Antibody Fv design against a Psittacicella tautomerase-like domain

The target is a 4-oxalocrotonate tautomerase-like domain-containing protein from Psittacicella, and the sequence used may be just one domain of it. The site is made of loops, with adjoining stretches of strand and helix. All structures and binding effects described here come from computation, and none is a laboratory measurement.

Target sequence: MPHITIKAFPRNLSAEQLAKLEEAVTQVIKEQLNATDQSISIDYVEYDPATWQEEVVAVEIKPRLDKLLRKPGYEV

Starting Fv: VH: QVQLQESGPGLVAPSQSLSITCTVSGFSLTSYPVNWVRQPPGKGLEWLGMIGAKGSTFYNSALKSRLSISKDNSKSQVFLKMNSLHTDDTARYYCARHSRKGLDYWGQGTTVTVSS VL: DIVLTQSPASLSASVGETVTITCRASGNIEGLLAWYQQKQGKSPQLLVYYNSNLGDGVPSRFSGSGSGTQYSLKINSLQPDDFGSYYCQHVYPGIFTFGGGTKLEIK

Binder residues are marked HC (heavy chain) or LC (light chain), and unmarked residues belong to the target. Numbering is sequential along each chain. The site includes Phe9 to Asn12, Glu46 to Glu54, and Tyr74. Each mutant is made from, and compared with, the incumbent, meaning the best design so far.

1. LC N51D alters a CDR-L2 asparagine that has no steady target contact. Predicted affinity is essentially unchanged, and the starting design remains the incumbent. The aspartate only grazes Asn12, while LC Tyr92 gains packing against Phe9. A similarly sized side chain at the margin of the interface probably makes little difference, even when charged.

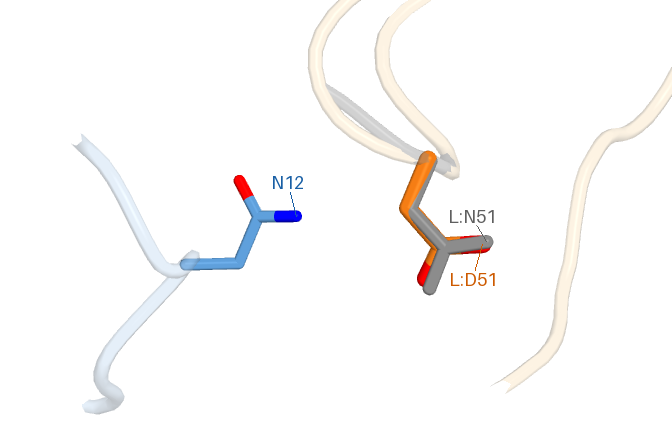
LC N51D beside target Asn12, with the old side chain in gray, the new one in orange and target residues in blue. Only one of the repeated predictions is pictured each time, with dashes for its possible hydrogen bonds; the text follows the consensus of the predictions, so the two can differ.

2. LC Y50W replaces a CDR-L2 tyrosine that packs against Pro10 and Pro49, hydrogen-bonds to Asp48, and bonds to Asn12 through its backbone. The mutant is predicted to bind much worse, and no reliable pose emerges. Tryptophan keeps an aromatic face, but its bulk and lack of a hydroxyl may suit this spot poorly.

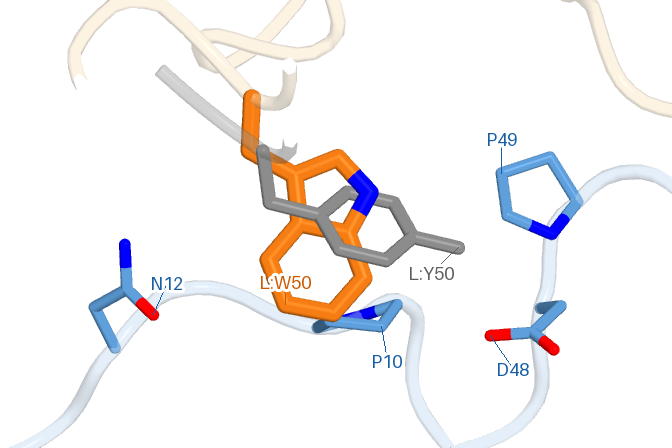
LC Y50W with target Pro10, Asn12, Asp48 and Pro49.

3. LC L32M/Y50G changes the CDR-L1 leucine lying against Phe9, along with the same tyrosine. Predicted affinity decreases sharply, and the binding geometry is uncertain. Glycine offers neither a ring for the prolines nor a hydroxyl for Asp48, which could account for the loss, although the methionine may contribute.

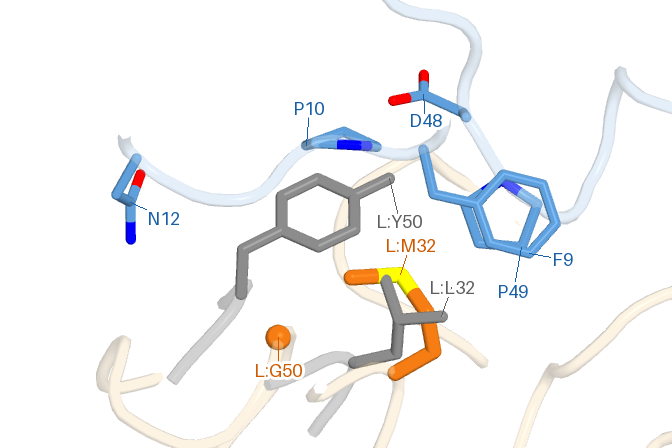
LC L32M/Y50G with target Phe9, Pro10, Asn12, Asp48 and Pro49.

4. LC S52T/Y92I replaces a CDR-L2 serine hydrogen-bonded to Asn12 and a CDR-L3 tyrosine that brushes Pro49 and Tyr74. The pair is far inferior by the score and yields no trustworthy complex. Both new residues branch at the beta carbon and might crowd their loops, but their effects cannot be separated.

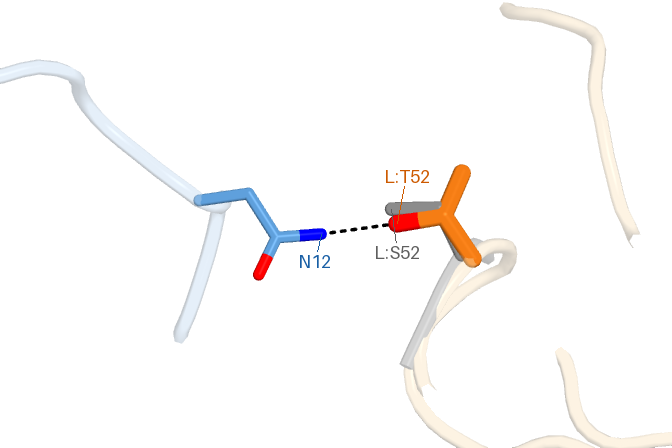
LC S52T with target Asn12.

5. HC G52P with LC N51T alters a CDR-H2 glycine at the edge of Glu54 and the asparagine that lacks steady contacts. This is a poorer predicted binder, with no settled placement on the target. The backbone of HC Ala53 to Ser56 hydrogen-bonds to Glu54 in the incumbent, and a proline just before that stretch could distort it. The threonine's share is unknown.

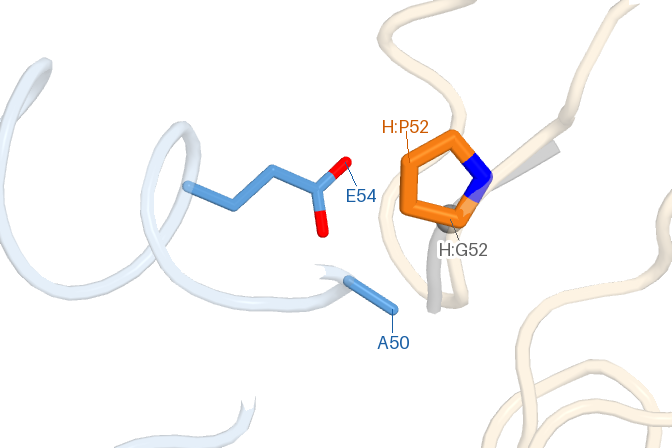
HC G52P with target Ala50 and Glu54.

6. HC S99P/R100Q changes two CDR-H3 residues. The serine skims Asp48, while the arginine forms a salt bridge with Glu46 and a backbone hydrogen bond to Asp48. Predicted binding stays about level, so the incumbent stands. The proline still skims Asp48, and the glutamine packs against it. HC Lys54 gains a salt bridge with Glu55, and LC Tyr50 shifts its packing from Pro49 to Asp48. The Glu46 salt bridge thus seems dispensable, or its loss is offset by these gains.

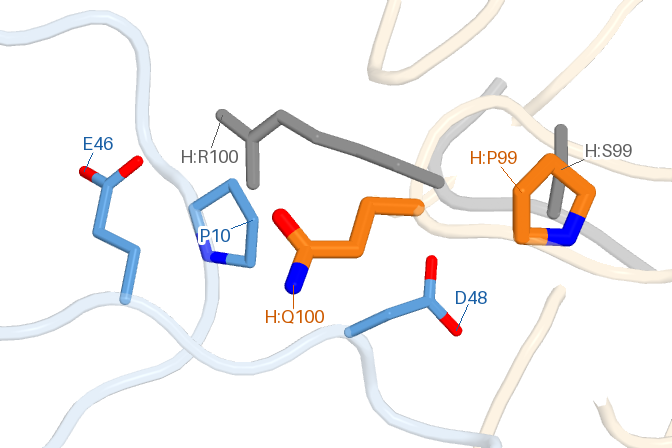
HC S99P/R100Q with target Pro10, Glu46 and Asp48.

7. LC F96Y adds a hydroxyl to the CDR-L3 phenylalanine that rests against Ala50. Predicted affinity decreases, and the mutant cannot be placed with confidence. The methyl group of Ala50 offers no hydrogen-bond partner, so the hydroxyl may be crowded or buried without compensation.

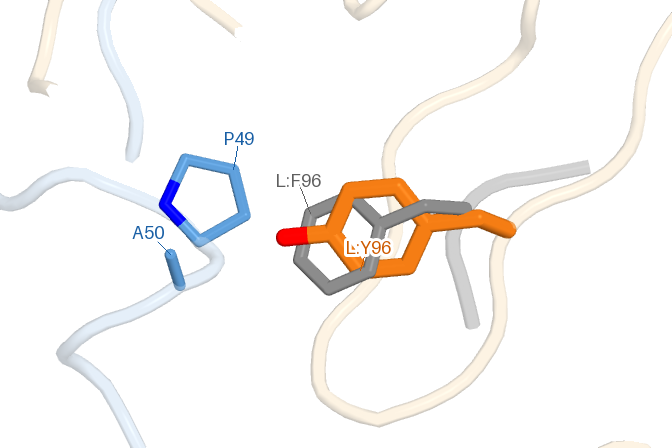
LC F96Y with target Pro49 and Ala50.

8. HC H98L replaces a CDR-H3 histidine that also packs against Ala50. The mutant is a much poorer predicted binder and lacks a dependable pose. Leucine would seem a reasonable neighbor for alanine, so the result suggests that the histidine's flat shape or polar nitrogens matter more than added hydrophobicity.

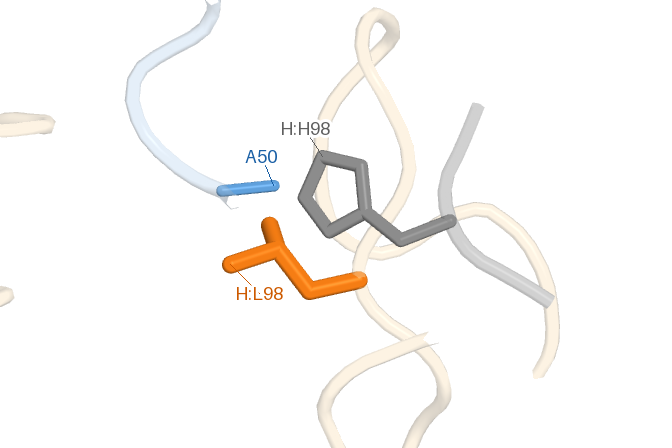
HC H98L with target Ala50.

9. HC F58Y with LC V91L enlarges a CDR-H2 phenylalanine lying against Gln53 and a CDR-L3 valine lying against Pro49. The combination is inferior by the score, and its contacts cannot be assigned reliably. Both replacements are conservative, but either might overfill a close-fitting surface.

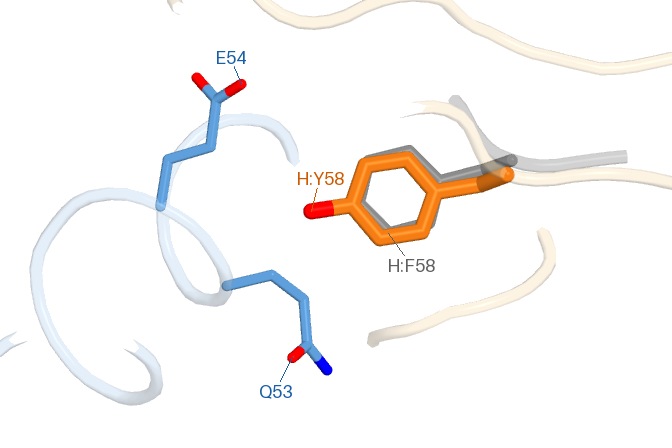
HC F58Y with target Gln53 and Glu54.

10. LC Y50K/V91F changes the tyrosine spanning Pro10, Asn12, Asp48 and Pro49, together with the valine on Pro49. It is predicted to bind far worse, with no convincing arrangement of the complex. Lysine could in principle pair with Asp48, but it has no flat face to offer the prolines. The much larger phenylalanine may also clash.

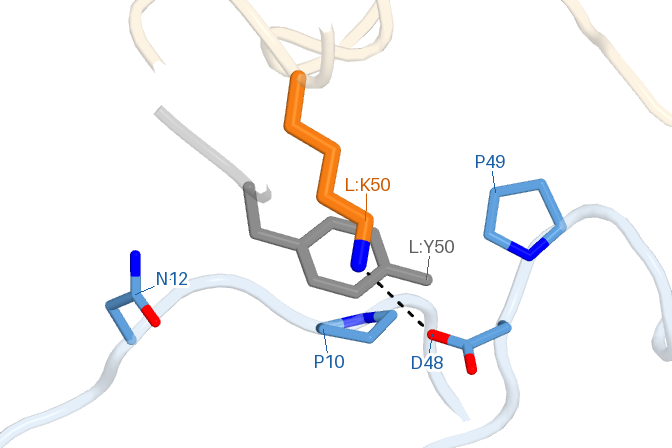
LC Y50K with target Pro10, Asn12, Asp48 and Pro49.

11. LC Y50V/F96K replaces that tyrosine and the phenylalanine against Ala50. Predicted affinity decreases steeply, and the pose is again unresolved. Valine is short and has no side-chain hydrogen bond for Asp48, while lysine brings a charge to a nonpolar contact. Either could be costly.

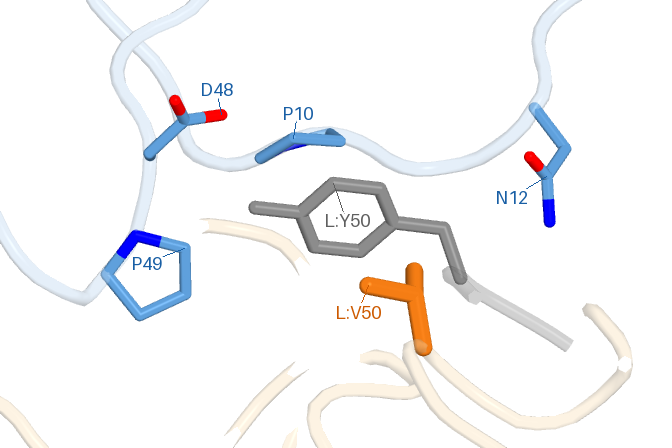
LC Y50V with target Pro10, Asn12, Asp48 and Pro49.

12. HC M50Y/D104S changes a CDR-H2 methionine packed against Ala50 and a CDR-H3 aspartate with no steady target contact. The mutant is predicted to bind better and becomes the incumbent, carrying both replacements forward. The tyrosine packs against Ala50 and hydrogen-bonds to its backbone, while the serine stays out of contact. HC His98 now packs against and hydrogen-bonds to Asp48, though LC Tyr50 loses its packing on Pro49. The new bonds may help, as may removing a negative charge from a binder facing an acidic site, but neither replacement can be credited alone.

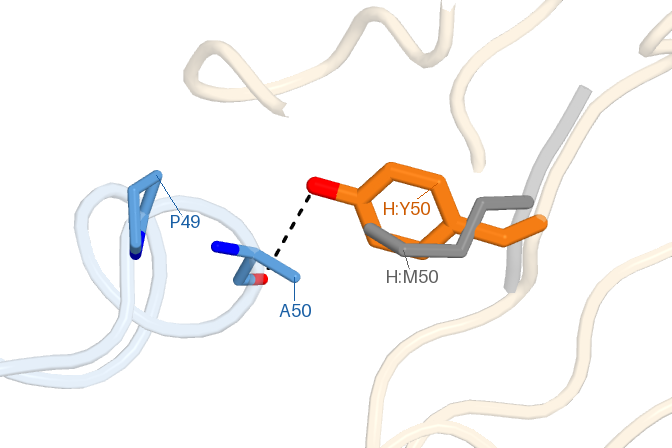
HC M50Y with target Pro49 and Ala50.

13. LC I29E/P93L alters a CDR-L1 isoleucine without steady contacts and a CDR-L3 proline that packs against Phe9, Pro49 and Trp52. Predicted affinity increases, and both replacements pass into the new incumbent. The glutamate makes no steady contact. The leucine packs against Trp52 and Tyr74 and forms a backbone-to-backbone hydrogen bond with Pro49, plausibly using the amide hydrogen that proline lacks. LC Leu32 moves from Phe9 to Pro10, LC Glu30 gains packing on Phe9, and LC Tyr50 gains packing on Asp48 but loses its backbone bond to Asn12. HC Tyr50 stops packing against Ala50. The leucine offers the more direct explanation, though it is not tested alone.

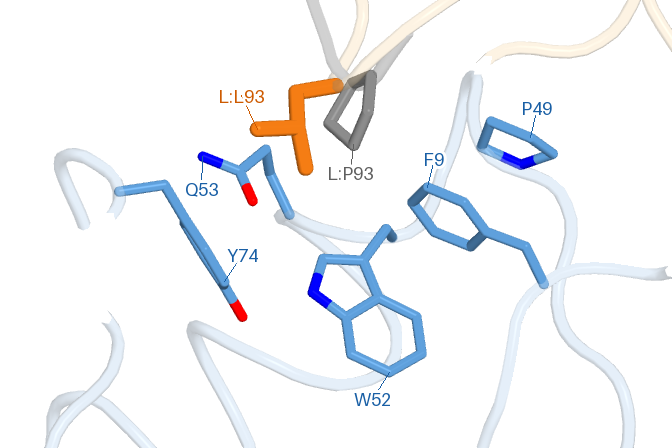
LC P93L with target Phe9, Pro49, Trp52, Gln53 and Tyr74.

14. LC Y92R replaces the CDR-L3 tyrosine, which in the incumbent packs against Phe9. The mutant is a poorer predicted binder and is set aside. Arginine makes only glancing contact with Pro49 and Tyr74, and LC Glu30 also loses its packing on Phe9. An aromatic ring here probably helps cover Phe9 or support the neighboring loops.

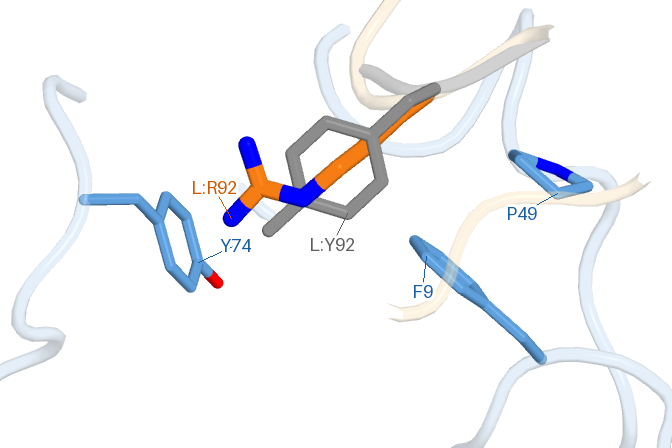
LC Y92R with target Phe9, Pro49 and Tyr74.

15. HC Y50R with LC Y50L replaces two tyrosines. The HC one hydrogen-bonds to the Ala50 backbone, and the LC one packs against Pro10 and Asp48 while hydrogen-bonding to the latter. By the score the mutant is far inferior, and no credible pose is found. Leucine lacks the ring and hydroxyl that seem to suit LC position 50, while arginine may put an unpaired charge beside Ala50.

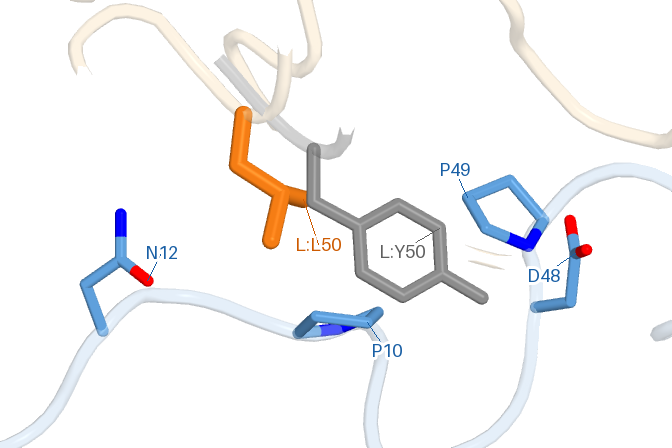
LC Y50L with target Pro10, Asn12, Asp48 and Pro49.

16. LC N51D returns on the current incumbent, where the asparagine still has no steady contact. Predicted affinity hardly moves, and the replacement is not kept. The aspartate again grazes Asn12, and LC Tyr50 recovers its backbone hydrogen bond to that residue. That bond appears to add little here.

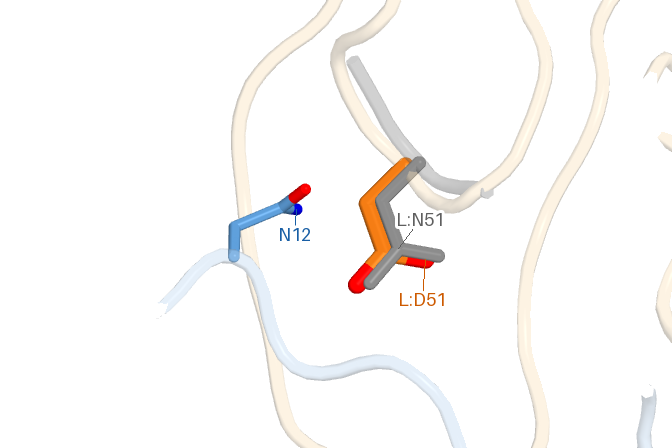
LC N51D with target Asn12.

17. HC Y50M restores methionine in place of the tyrosine bonded to the Ala50 backbone. The mutant is superior by the score and becomes the incumbent. Methionine gives up the hydrogen bond and recovers packing against Ala50, suggesting that a flexible nonpolar contact is worth more in this setting. The gain in mutant 12 may therefore owe more to HC D104S, although the intervening LC replacements could have changed which residue fits best.

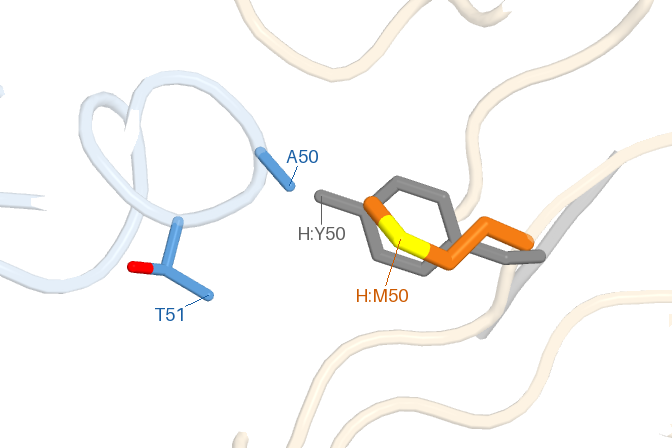
HC Y50M with target Ala50 and Thr51.

18. LC L32F replaces the CDR-L1 leucine that now packs against Pro10 and Pro49. The mutant is predicted to bind much worse and is not kept. Phenylalanine touches both prolines and adds Phe9, but LC Ser52 loses its hydrogen bond to Asn12 and LC Val91 its packing on Pro49. The larger ring probably wedges neighboring contacts apart.

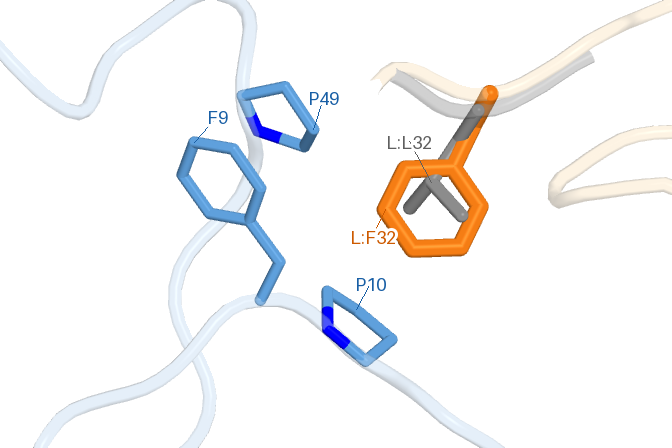
LC L32F with target Phe9, Pro10 and Pro49.

Mutant 17 is the best design overall. It differs from the start by HC D104S and LC I29E/P93L, is predicted to bind far better, and has a confidently modelled interface.

Final Fv: VH: QVQLQESGPGLVAPSQSLSITCTVSGFSLTSYPVNWVRQPPGKGLEWLGMIGAKGSTFYNSALKSRLSISKDNSKSQVFLKMNSLHTDDTARYYCARHSRKGLSYWGQGTTVTVSS VL: DIVLTQSPASLSASVGETVTITCRASGNEEGLLAWYQQKQGKSPQLLVYYNSNLGDGVPSRFSGSGSGTQYSLKINSLQPDDFGSYYCQHVYLGIFTFGGGTKLEIK

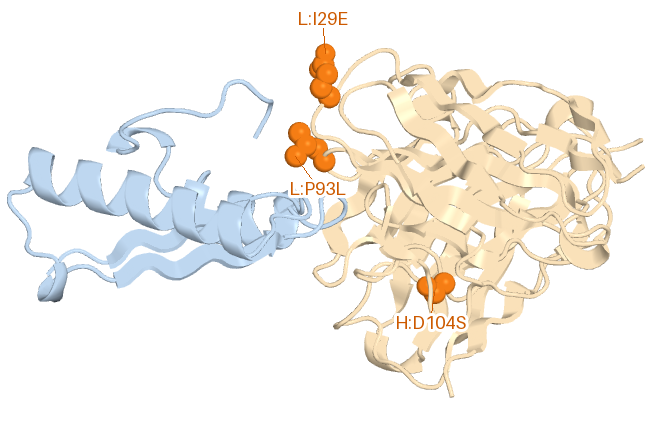
The whole final complex, with the target in pale blue, the binder in pale orange and side chains that differ from the start as orange spheres.

The predictions favor a binder that closely encloses the Asp48 to Ala50 loop. LC Tyr50 supplies a ring against Pro10 and a hydrogen bond to Asp48, and every mutant that replaces it, even with tryptophan alone, is a much poorer predicted binder. HC His98 provides a second polar partner for Asp48, and leucine is a poor substitute. Around Pro49 and Ala50, the preferred side chains are nonpolar and closely fitted: LC Leu32, LC Val91, LC Phe96 and HC Met50.

Farther out, the favored design has leucine at LC position 93, reaching Trp52 and Tyr74 with its backbone free to bond to Pro49, and an aromatic LC Tyr92 against Phe9. It keeps the CDR-H2 backbone and HC Ser56 bonded to Glu54, HC Phe58 against Gln53, LC Ser52 bonded to Asn12, and LC Glu30 paired with Arg11, though these contacts are not tested individually. It also retains HC Ser104 and LC Glu29, whose contributions direct contacts do not explain.

The predictions argue against extra bulk at LC position 32, a hydroxyl or charge at LC position 96, arginine at LC position 92 and, less certainly, proline at HC position 52. Aspartate at LC position 51 and the paired HC S99P/R100Q replacements are tolerated without predicted benefit. On this target, an added contact appears useful only when the surrounding fit survives.